The target, an SCP orthologue domain-containing protein from Streptosporangiales bacteria: MASLSPAARRRLAALRSALDEQLAALGEPPYAGPGHPAAALTACVQALLRAQRRGLAPHRPGVKAAVRATLAELASRYPGQAVEVRVPPYGAVQCFPGPRHTRGTPPNVVETDPLTWLALVTGDLTWADAVSSHRVSASGARADLSPALPLWSPPHEAPLHGTGTGDSR

The starting design, a 63-residue minibinder: GSFIIPRYPLLTPSTLKAFDKEYGVKIKIDGKNLVVDYDPKTFTPELKQELLDDMEFMAKYHQ

Predicted structure:
Amino acid sequence: MASLSPAARRRLAALRSALDEQLAALGEPPYAGPGHPAAALTACVQALLRAQRRGLAPHRPGVKAAVRATLAELASRYPGQAVEVRVPPYGAVQCFPGPRHTRGTPPNVVETDPLTWLALVTGDLTWADAVSSHRVSASGARADLSPALPLWSPPHEAPLHGTGTGDSR
Amino acid sequence: GSFIIPRYPLLTPSTLKAFDKEYGVKIKIDGKNLVVDYDPKTFTPELKQELLDDMEFMAKYHQ
């Protein structure tokens, strides 16, 4: 139960606070689901996107926390320095194995806004649609996040799929 | 109002534009500094601290 570092506990508390504030703004009850970080983050992202769909301003501290946590998850699952993913003003990571930017070659850069990023994470927006509609700027021959998105795939393969080995649908 | 901070060389112009939009400010590059123009009616000390913290966080990724 108490295996989280003090910093991780503070981040979880901030995430839970942001989630409950966003739910209150939606007219929904406080979060009553599982307390672990992955569940709280999922619920927070879903509440933020629900607010956006209803024309409400998503909770800014929640958006910041969610962007940073999901970028960290991307970098953890797909470590490497081949592609830089930027979600200004909140964060950026490098991901995917491969050569770093070579002098005289453009870097592989993906840039998008926070709410578009969260929609890609959940699969509410596909990578292909985000690129074709110019909601994502992808520069460089390898600036393609489709192998990693959506970051959160529902389990669909049999048997029940383990954490950390996501499979595309 | 306005204030001056040291430039974070690794923050690109497109990233600075995102800060402009998010915080309702205007950021100009002035040599080794950034000049941040703000409307004191809407830009609170709390938002200023958030902007500074977020710039530092974003800049540290590029280290």

The site centres on the target's Pro88 and Pro89 loop and the strand residues Tyr90, Gly91 and Ala92 that follow it. Arg60, Lys64 and Arg68 form a positively charged helical flank, while Glu84, Arg86, Gln94 and Glu111 lie on strands. The binder meets the prolines with its first helix and spans the charged flank and strands with its second. All structures and outcomes here come from computational prediction and assessment of the interface, not from measurement.

## Trial 1: Glu22 and Tyr61

Changing the binder's glutamate 22 to valine and tyrosine 61 to phenylalanine leaves the ranking about the same. In the first helix, Val22 still rests on target Pro89, but loses the contacts with Tyr90 and trades a salt bridge to Arg60 for a backbone hydrogen bond. In the second, Phe61 keeps target Ala92 but leaves Glu84, Val93 and Gln94. The lost contacts may be dispensable, or the substitutions may offset each other. The start remains the working design.

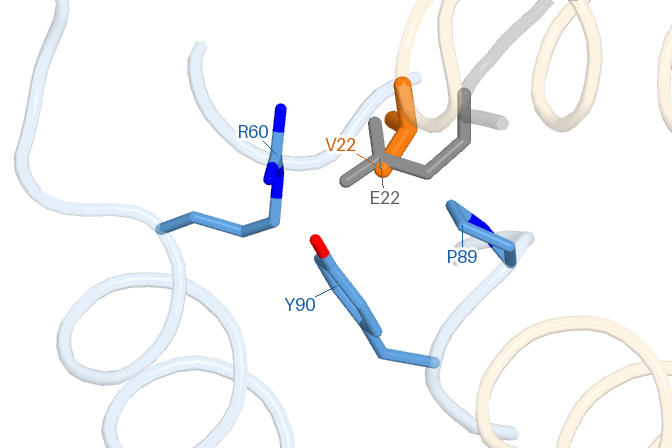
Binder glutamate 22 (gray) to valine (orange), with target Arg60, Pro89 and Tyr90 in blue. Only one of the repeated predictions is pictured each time, with dashes for its possible hydrogen bonds; only those that persist from model to model count as bonds in the text.

## Trial 2: Ala18

With alanine 18 changed to glutamate, the binder ranks far lower. Ala18, in the first helix, lies against target Pro88 and Pro89, and the variant cannot be placed reliably. A long, charged side chain probably fits poorly against these nonpolar rings.

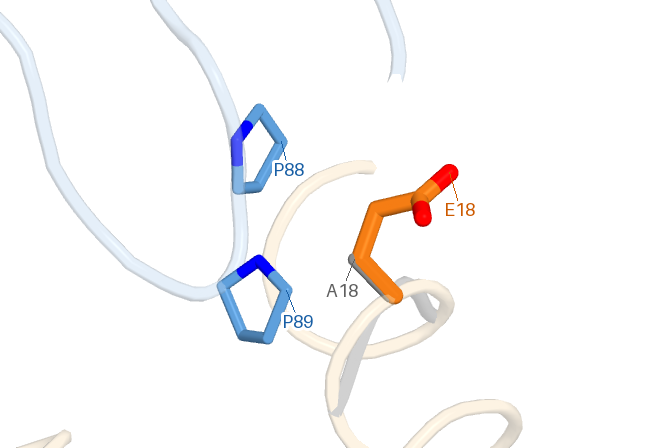
Alanine 18 to glutamate, overlaid on the earlier pose beside target Pro88 and Pro89.

## Trial 3: Glu22

Shortening binder glutamate 22 to aspartate is predicted to weaken binding. Asp22 keeps the salt bridge to target Arg60, the hydrogen bond to Tyr90 and the packing against Pro89 and Tyr90, while binder Tyr23 gains packing and a hydrogen bond with Arg60. These contacts do not explain the decline.

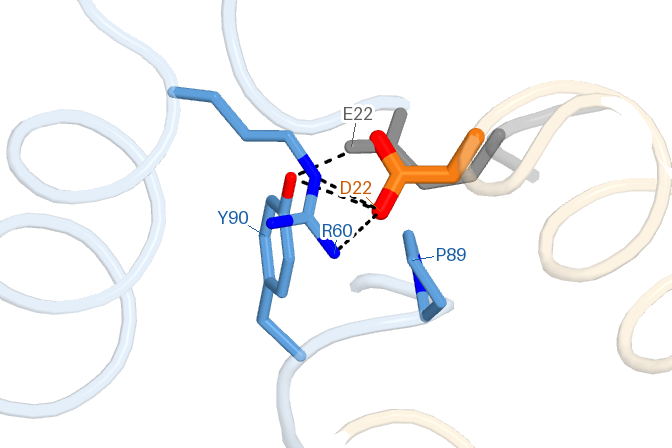
Glutamate 22 to aspartate, with target Arg60, Pro89 and Tyr90.

## Trial 4: Met58

The substitution of binder methionine 58 to arginine is strongly disfavored by the calculation. Met58 reaches from the second helix to target Pro88 and Gly91; with arginine, no dependable complex emerges. Glycine leaves a surface that methionine can cover, and burying a charge there is likely costly.

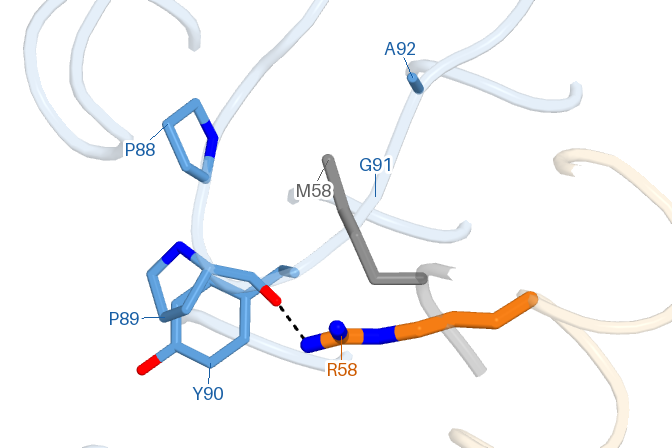
Methionine 58 to arginine, with target Pro88 through Ala92.

## Trial 5: Thr15 and Phe19

Changing threonine 15 to arginine and phenylalanine 19 to isoleucine makes the binder far less likely to bind, by the model. The original first-helix residues touch target Pro88 and Pro89 respectively, and the variant's placement is uncertain. Either the added charge or the missing aromatic ring could be responsible.

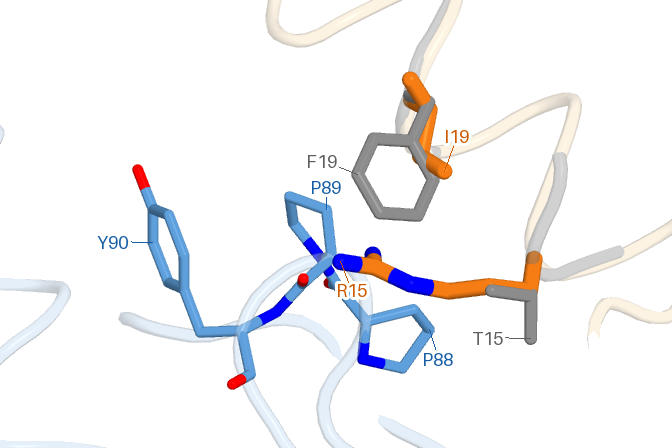
Threonine 15 to arginine and phenylalanine 19 to isoleucine, overlaid on the earlier pose with target Pro88, Pro89 and Tyr90.

## Trial 6: Ala18 and Tyr23

A binder with alanine 18 changed to serine and tyrosine 23 to arginine is predicted to bind much worse. Its position on the target is unresolved. Serine would bring a hydroxyl against the target prolines, and Arg23 could repel target Arg60, which Tyr23 only grazes from the first helix. The trial cannot separate these possibilities.

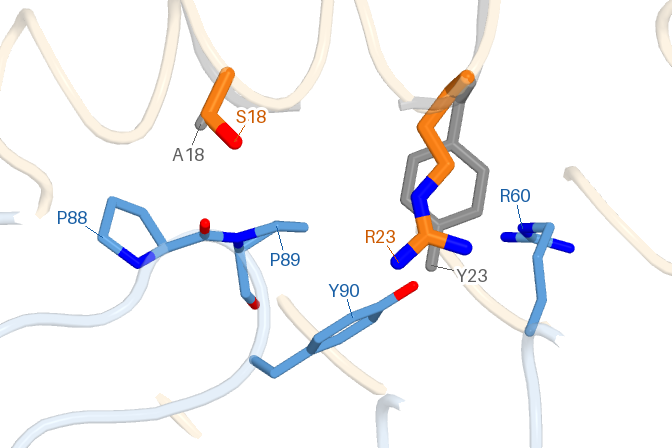
Alanine 18 to serine and tyrosine 23 to arginine, overlaid on the earlier pose with target Arg60 and Pro88 through Tyr90.

## Trial 7: Asp54

Changing binder aspartate 54 to valine ranks far lower. Asp54, in the second helix, forms salt bridges with target Lys64 and Arg68. Valine can make neither, which may be why the model finds no convincing arrangement.

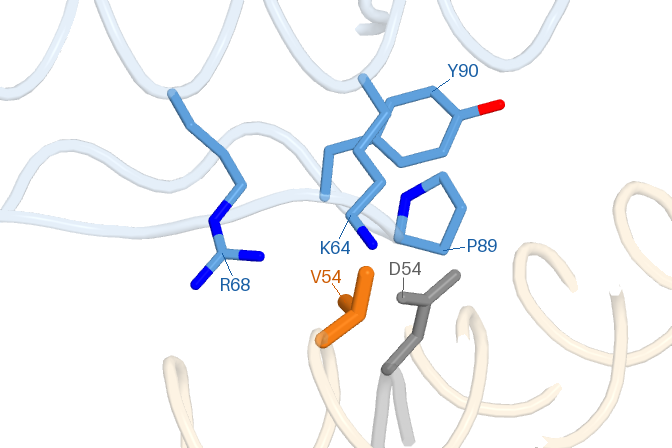
Aspartate 54 to valine, with target Lys64, Arg68, Pro89 and Tyr90.

## Trial 8: Phe19 and Glu50

Together, binder phenylalanine 19 to isoleucine and glutamate 50 to phenylalanine are predicted to weaken binding greatly. They remove the ring against target Pro89 and a second-helix salt bridge to target Arg60, leaving no trustworthy pose. Ile19 also appears in trial 5, which casts suspicion on it without isolating it.

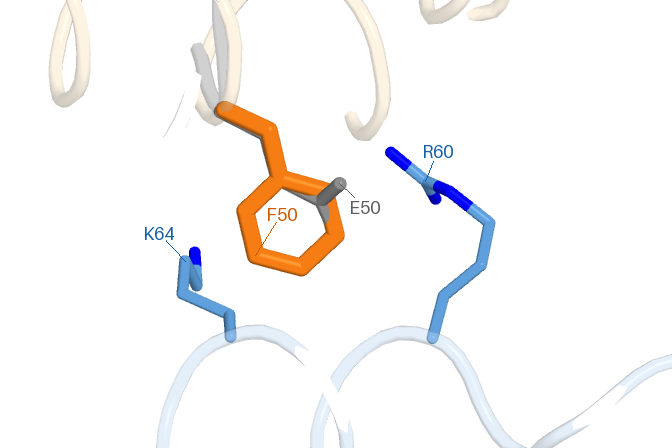
Glutamate 50 to phenylalanine, overlaid on the earlier pose near target Arg60 and Lys64.

## Trial 9: Met58

With methionine 58 changed to glutamate, the binder ranks far lower. It has no well-defined placement. Both charges now fare badly where methionine covers target Pro88 and Gly91, suggesting that this patch prefers a nonpolar partner.

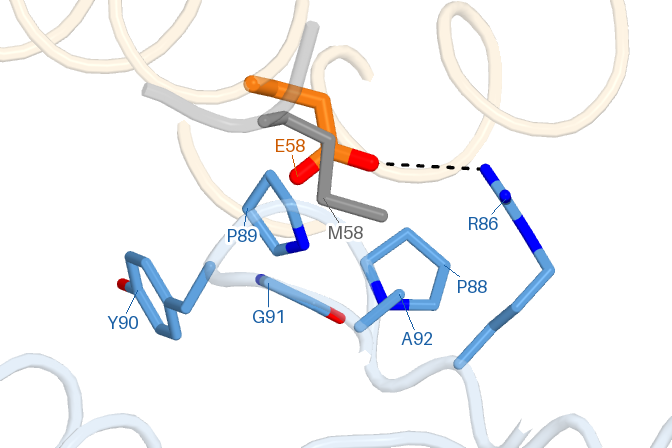
Methionine 58 to glutamate, with target Arg86 and Pro88 through Ala92.

## Trial 10: Asp54

Lengthening binder aspartate 54 to glutamate is heavily disfavored by the calculation. The charge is preserved, yet the complex cannot be modelled with confidence. Pairing with target Lys64 and Arg68 seems to depend on aspartate's shorter reach as well.

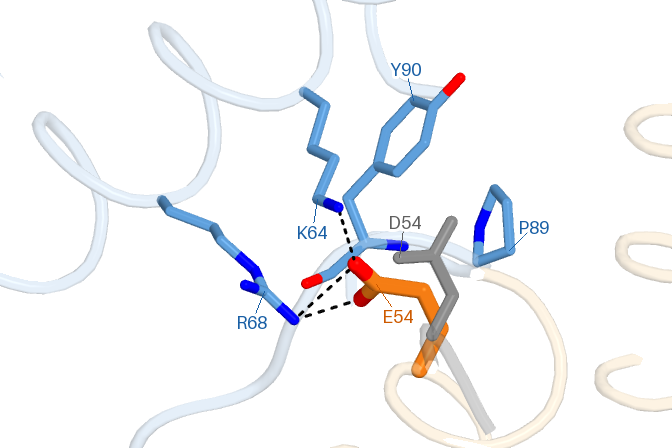
Aspartate 54 to glutamate, with target Lys64, Arg68, Pro89 and Tyr90.

## Trial 11: Met58

Changing binder methionine 58 to glutamine is predicted to weaken binding sharply. No reliable pose results, although glutamine is neutral and similar in length. Its amide is probably too polar for the surface at target Pro88 and Gly91.

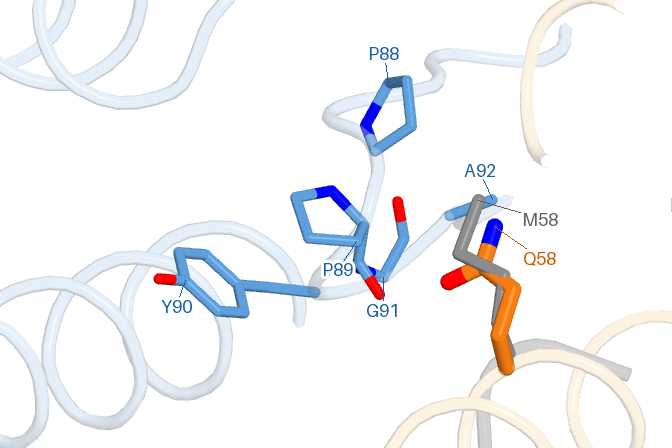
Methionine 58 to glutamine, with target Pro88 through Ala92.

## Trial 12: Ser14

The substitution of binder serine 14 to asparagine ranks about level with the working design and is not kept. Ser14, in the first helix, hydrogen-bonds to target Glu111, whereas Asn14 only brushes it. That bond appears to contribute little.

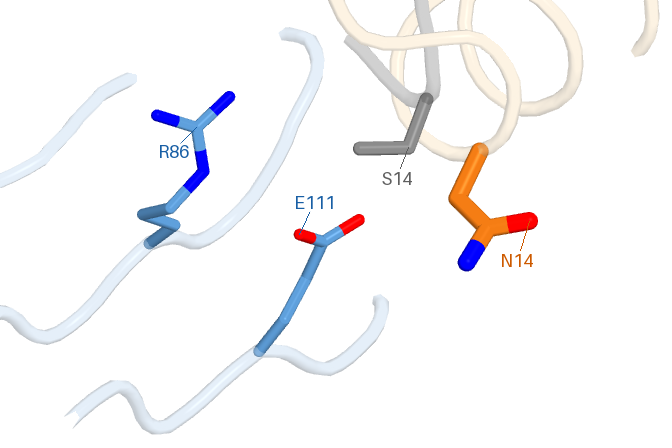
Serine 14 to asparagine, with target Arg86 and Glu111.

## Trial 13: Met58

With methionine 58 changed to isoleucine, the binder is far less likely to bind, by the model. Its placement is again uncertain, so nonpolar character alone seems insufficient. Reaching target Pro88 and Gly91 may also take methionine's long, flexible, unbranched shape.

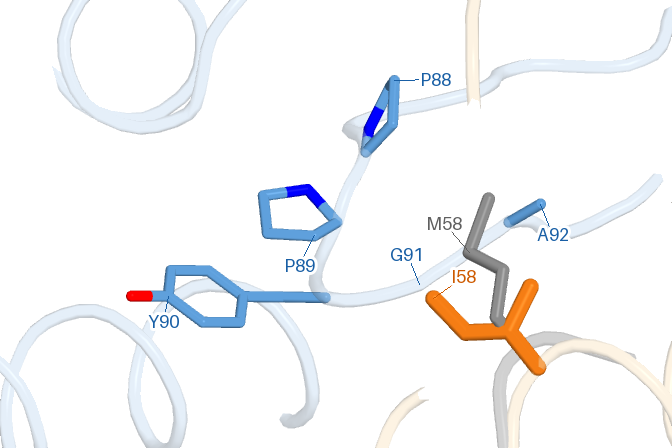
Methionine 58 to isoleucine, overlaid on the earlier pose with target Pro88 through Ala92.

## Trial 14: Thr15 and Glu22

Changing binder threonine 15 to isoleucine and glutamate 22 to valine is predicted to strengthen binding, and both enter the working design. Ile15 sits against target Pro88 as threonine does. Val22 keeps target Pro89 but gives up Arg60 and Tyr90. A more hydrophobic helix face plausibly suits the prolines, although neither substitution is tested alone.

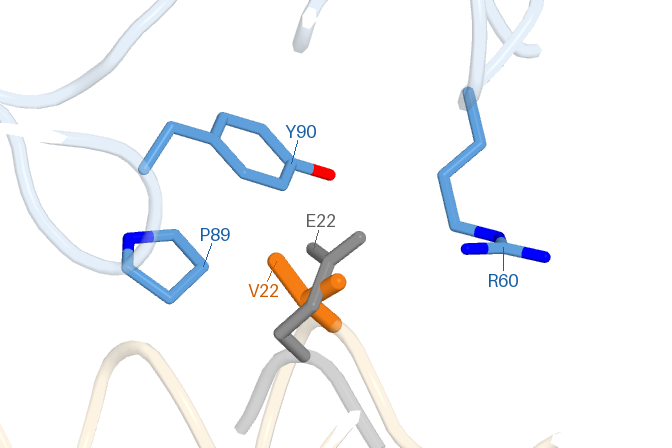
Glutamate 22 to valine, with target Arg60, Pro89 and Tyr90.

## Trial 15: Asp54

Switching binder aspartate 54 to lysine ranks far below the working design. The model cannot settle on a bound arrangement. Lysine probably replaces the salt bridges to target Lys64 and Arg68 with repulsion.

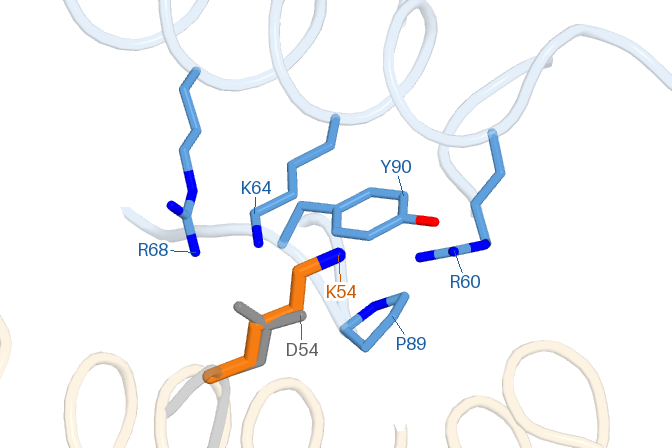
Aspartate 54 to lysine, overlaid on the earlier pose near target Arg60, Lys64 and Arg68.

## Trial 16: Phe19 and Phe57

A binder with phenylalanine 19 changed to isoleucine and phenylalanine 57 to tyrosine is predicted to bind much worse. Ile19 still meets target Pro89, and Tyr57, in the second helix, still lies against target Arg68, Tyr90 and Gly91. The unchanged partners leave the drop unexplained, though Ile19 is again involved.

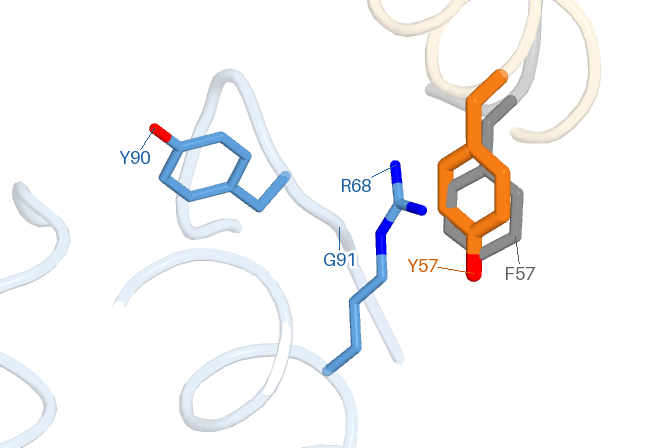
Phenylalanine 57 to tyrosine, with target Arg68, Tyr90 and Gly91.

## Trial 17: Phe57

On its own, binder phenylalanine 57 to tyrosine ranks higher and joins the working design. The ring keeps the same partners, while binder Asp54 gains packing against target Lys64 and binder Met58 loses a contact with target Pro89. The hydroxyl may suit the polar surroundings of target Arg68, though no new hydrogen bond appears. This result points to Ile19 as the liability in trial 16, perhaps because a flat ring covers proline better.

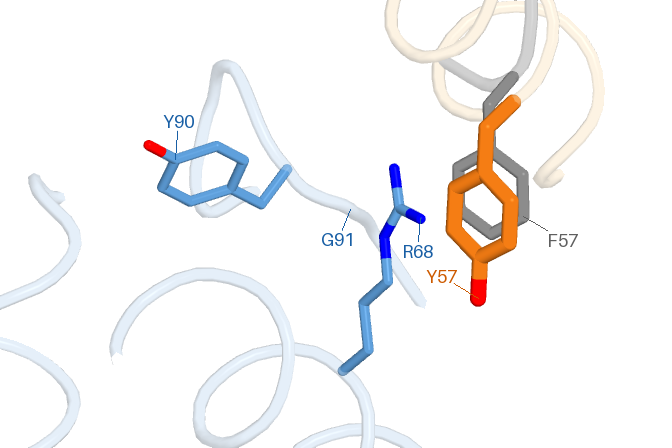
Phenylalanine 57 to tyrosine, beside target Arg68, Tyr90 and Gly91.

## Trial 18: His62

Changing binder histidine 62 to leucine is strongly favored by the calculation and is carried forward. His62, in the loop after the second helix, hardly reaches target Glu84 and Gln94; Leu62 settles against target Arg86 and Ala92. Binder Met58 also gains contact with Arg86, and binder Gln63 hydrogen-bonds to target Gln81. Binder Tyr61 leaves target Glu84 but adds a backbone hydrogen bond to Gln94. Leucine probably anchors the tail on alanine's methyl group and arginine's nonpolar stem.

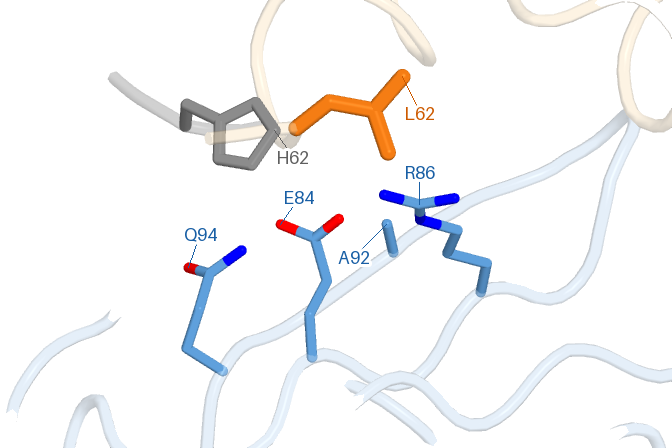
Histidine 62 to leucine, with the old binder overlaid on the new pose near target Glu84, Arg86, Ala92 and Gln94.

## What the predictions favor

The best design carries Ile15, Val22, Tyr57 and Leu62, ranks far above the start and has a confidently predicted interface: GSFIIPRYPLLTPSILKAFDKVYGVKIKIDGKNLVVDYDPKTFTPELKQELLDDMEYMAKYLQ

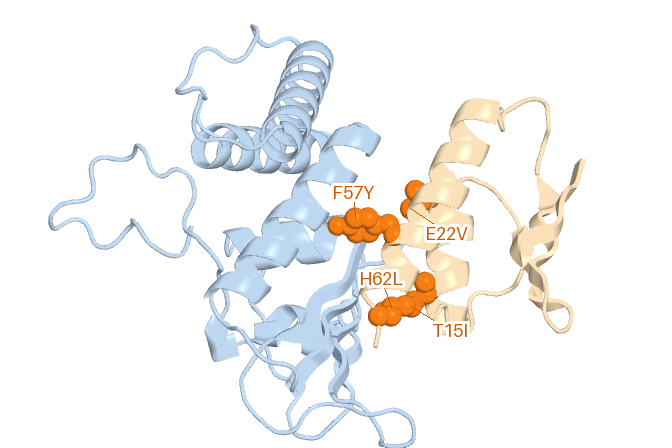
The final complex, with the target pale blue, the binder pale orange and side chains that differ from the start as orange spheres.

The predictions favor a largely nonpolar first helix over target Pro88 and Pro89, made of binder Ile15, a small Ala18, an aromatic Phe19, Val22 and Tyr23. In the second helix, they favor Asp54 against target Lys64 and Arg68, Tyr57 beside Arg68, and Met58 over Pro88 and Gly91. Beyond it, they favor hydrophobic Leu62 against target Arg86 and Ala92. Binder position 14 appears more tolerant, and the salt bridge from position 22 to target Arg60 seems optional.

The calculation disfavors glutamate at binder position 18, isoleucine at 19 and aspartate at 22. Every replacement tried for Asp54 or Met58 ranks far lower, even chemically similar ones, so the predictions favor keeping a short acid at 54 and a flexible, unbranched, nonpolar side chain at 58.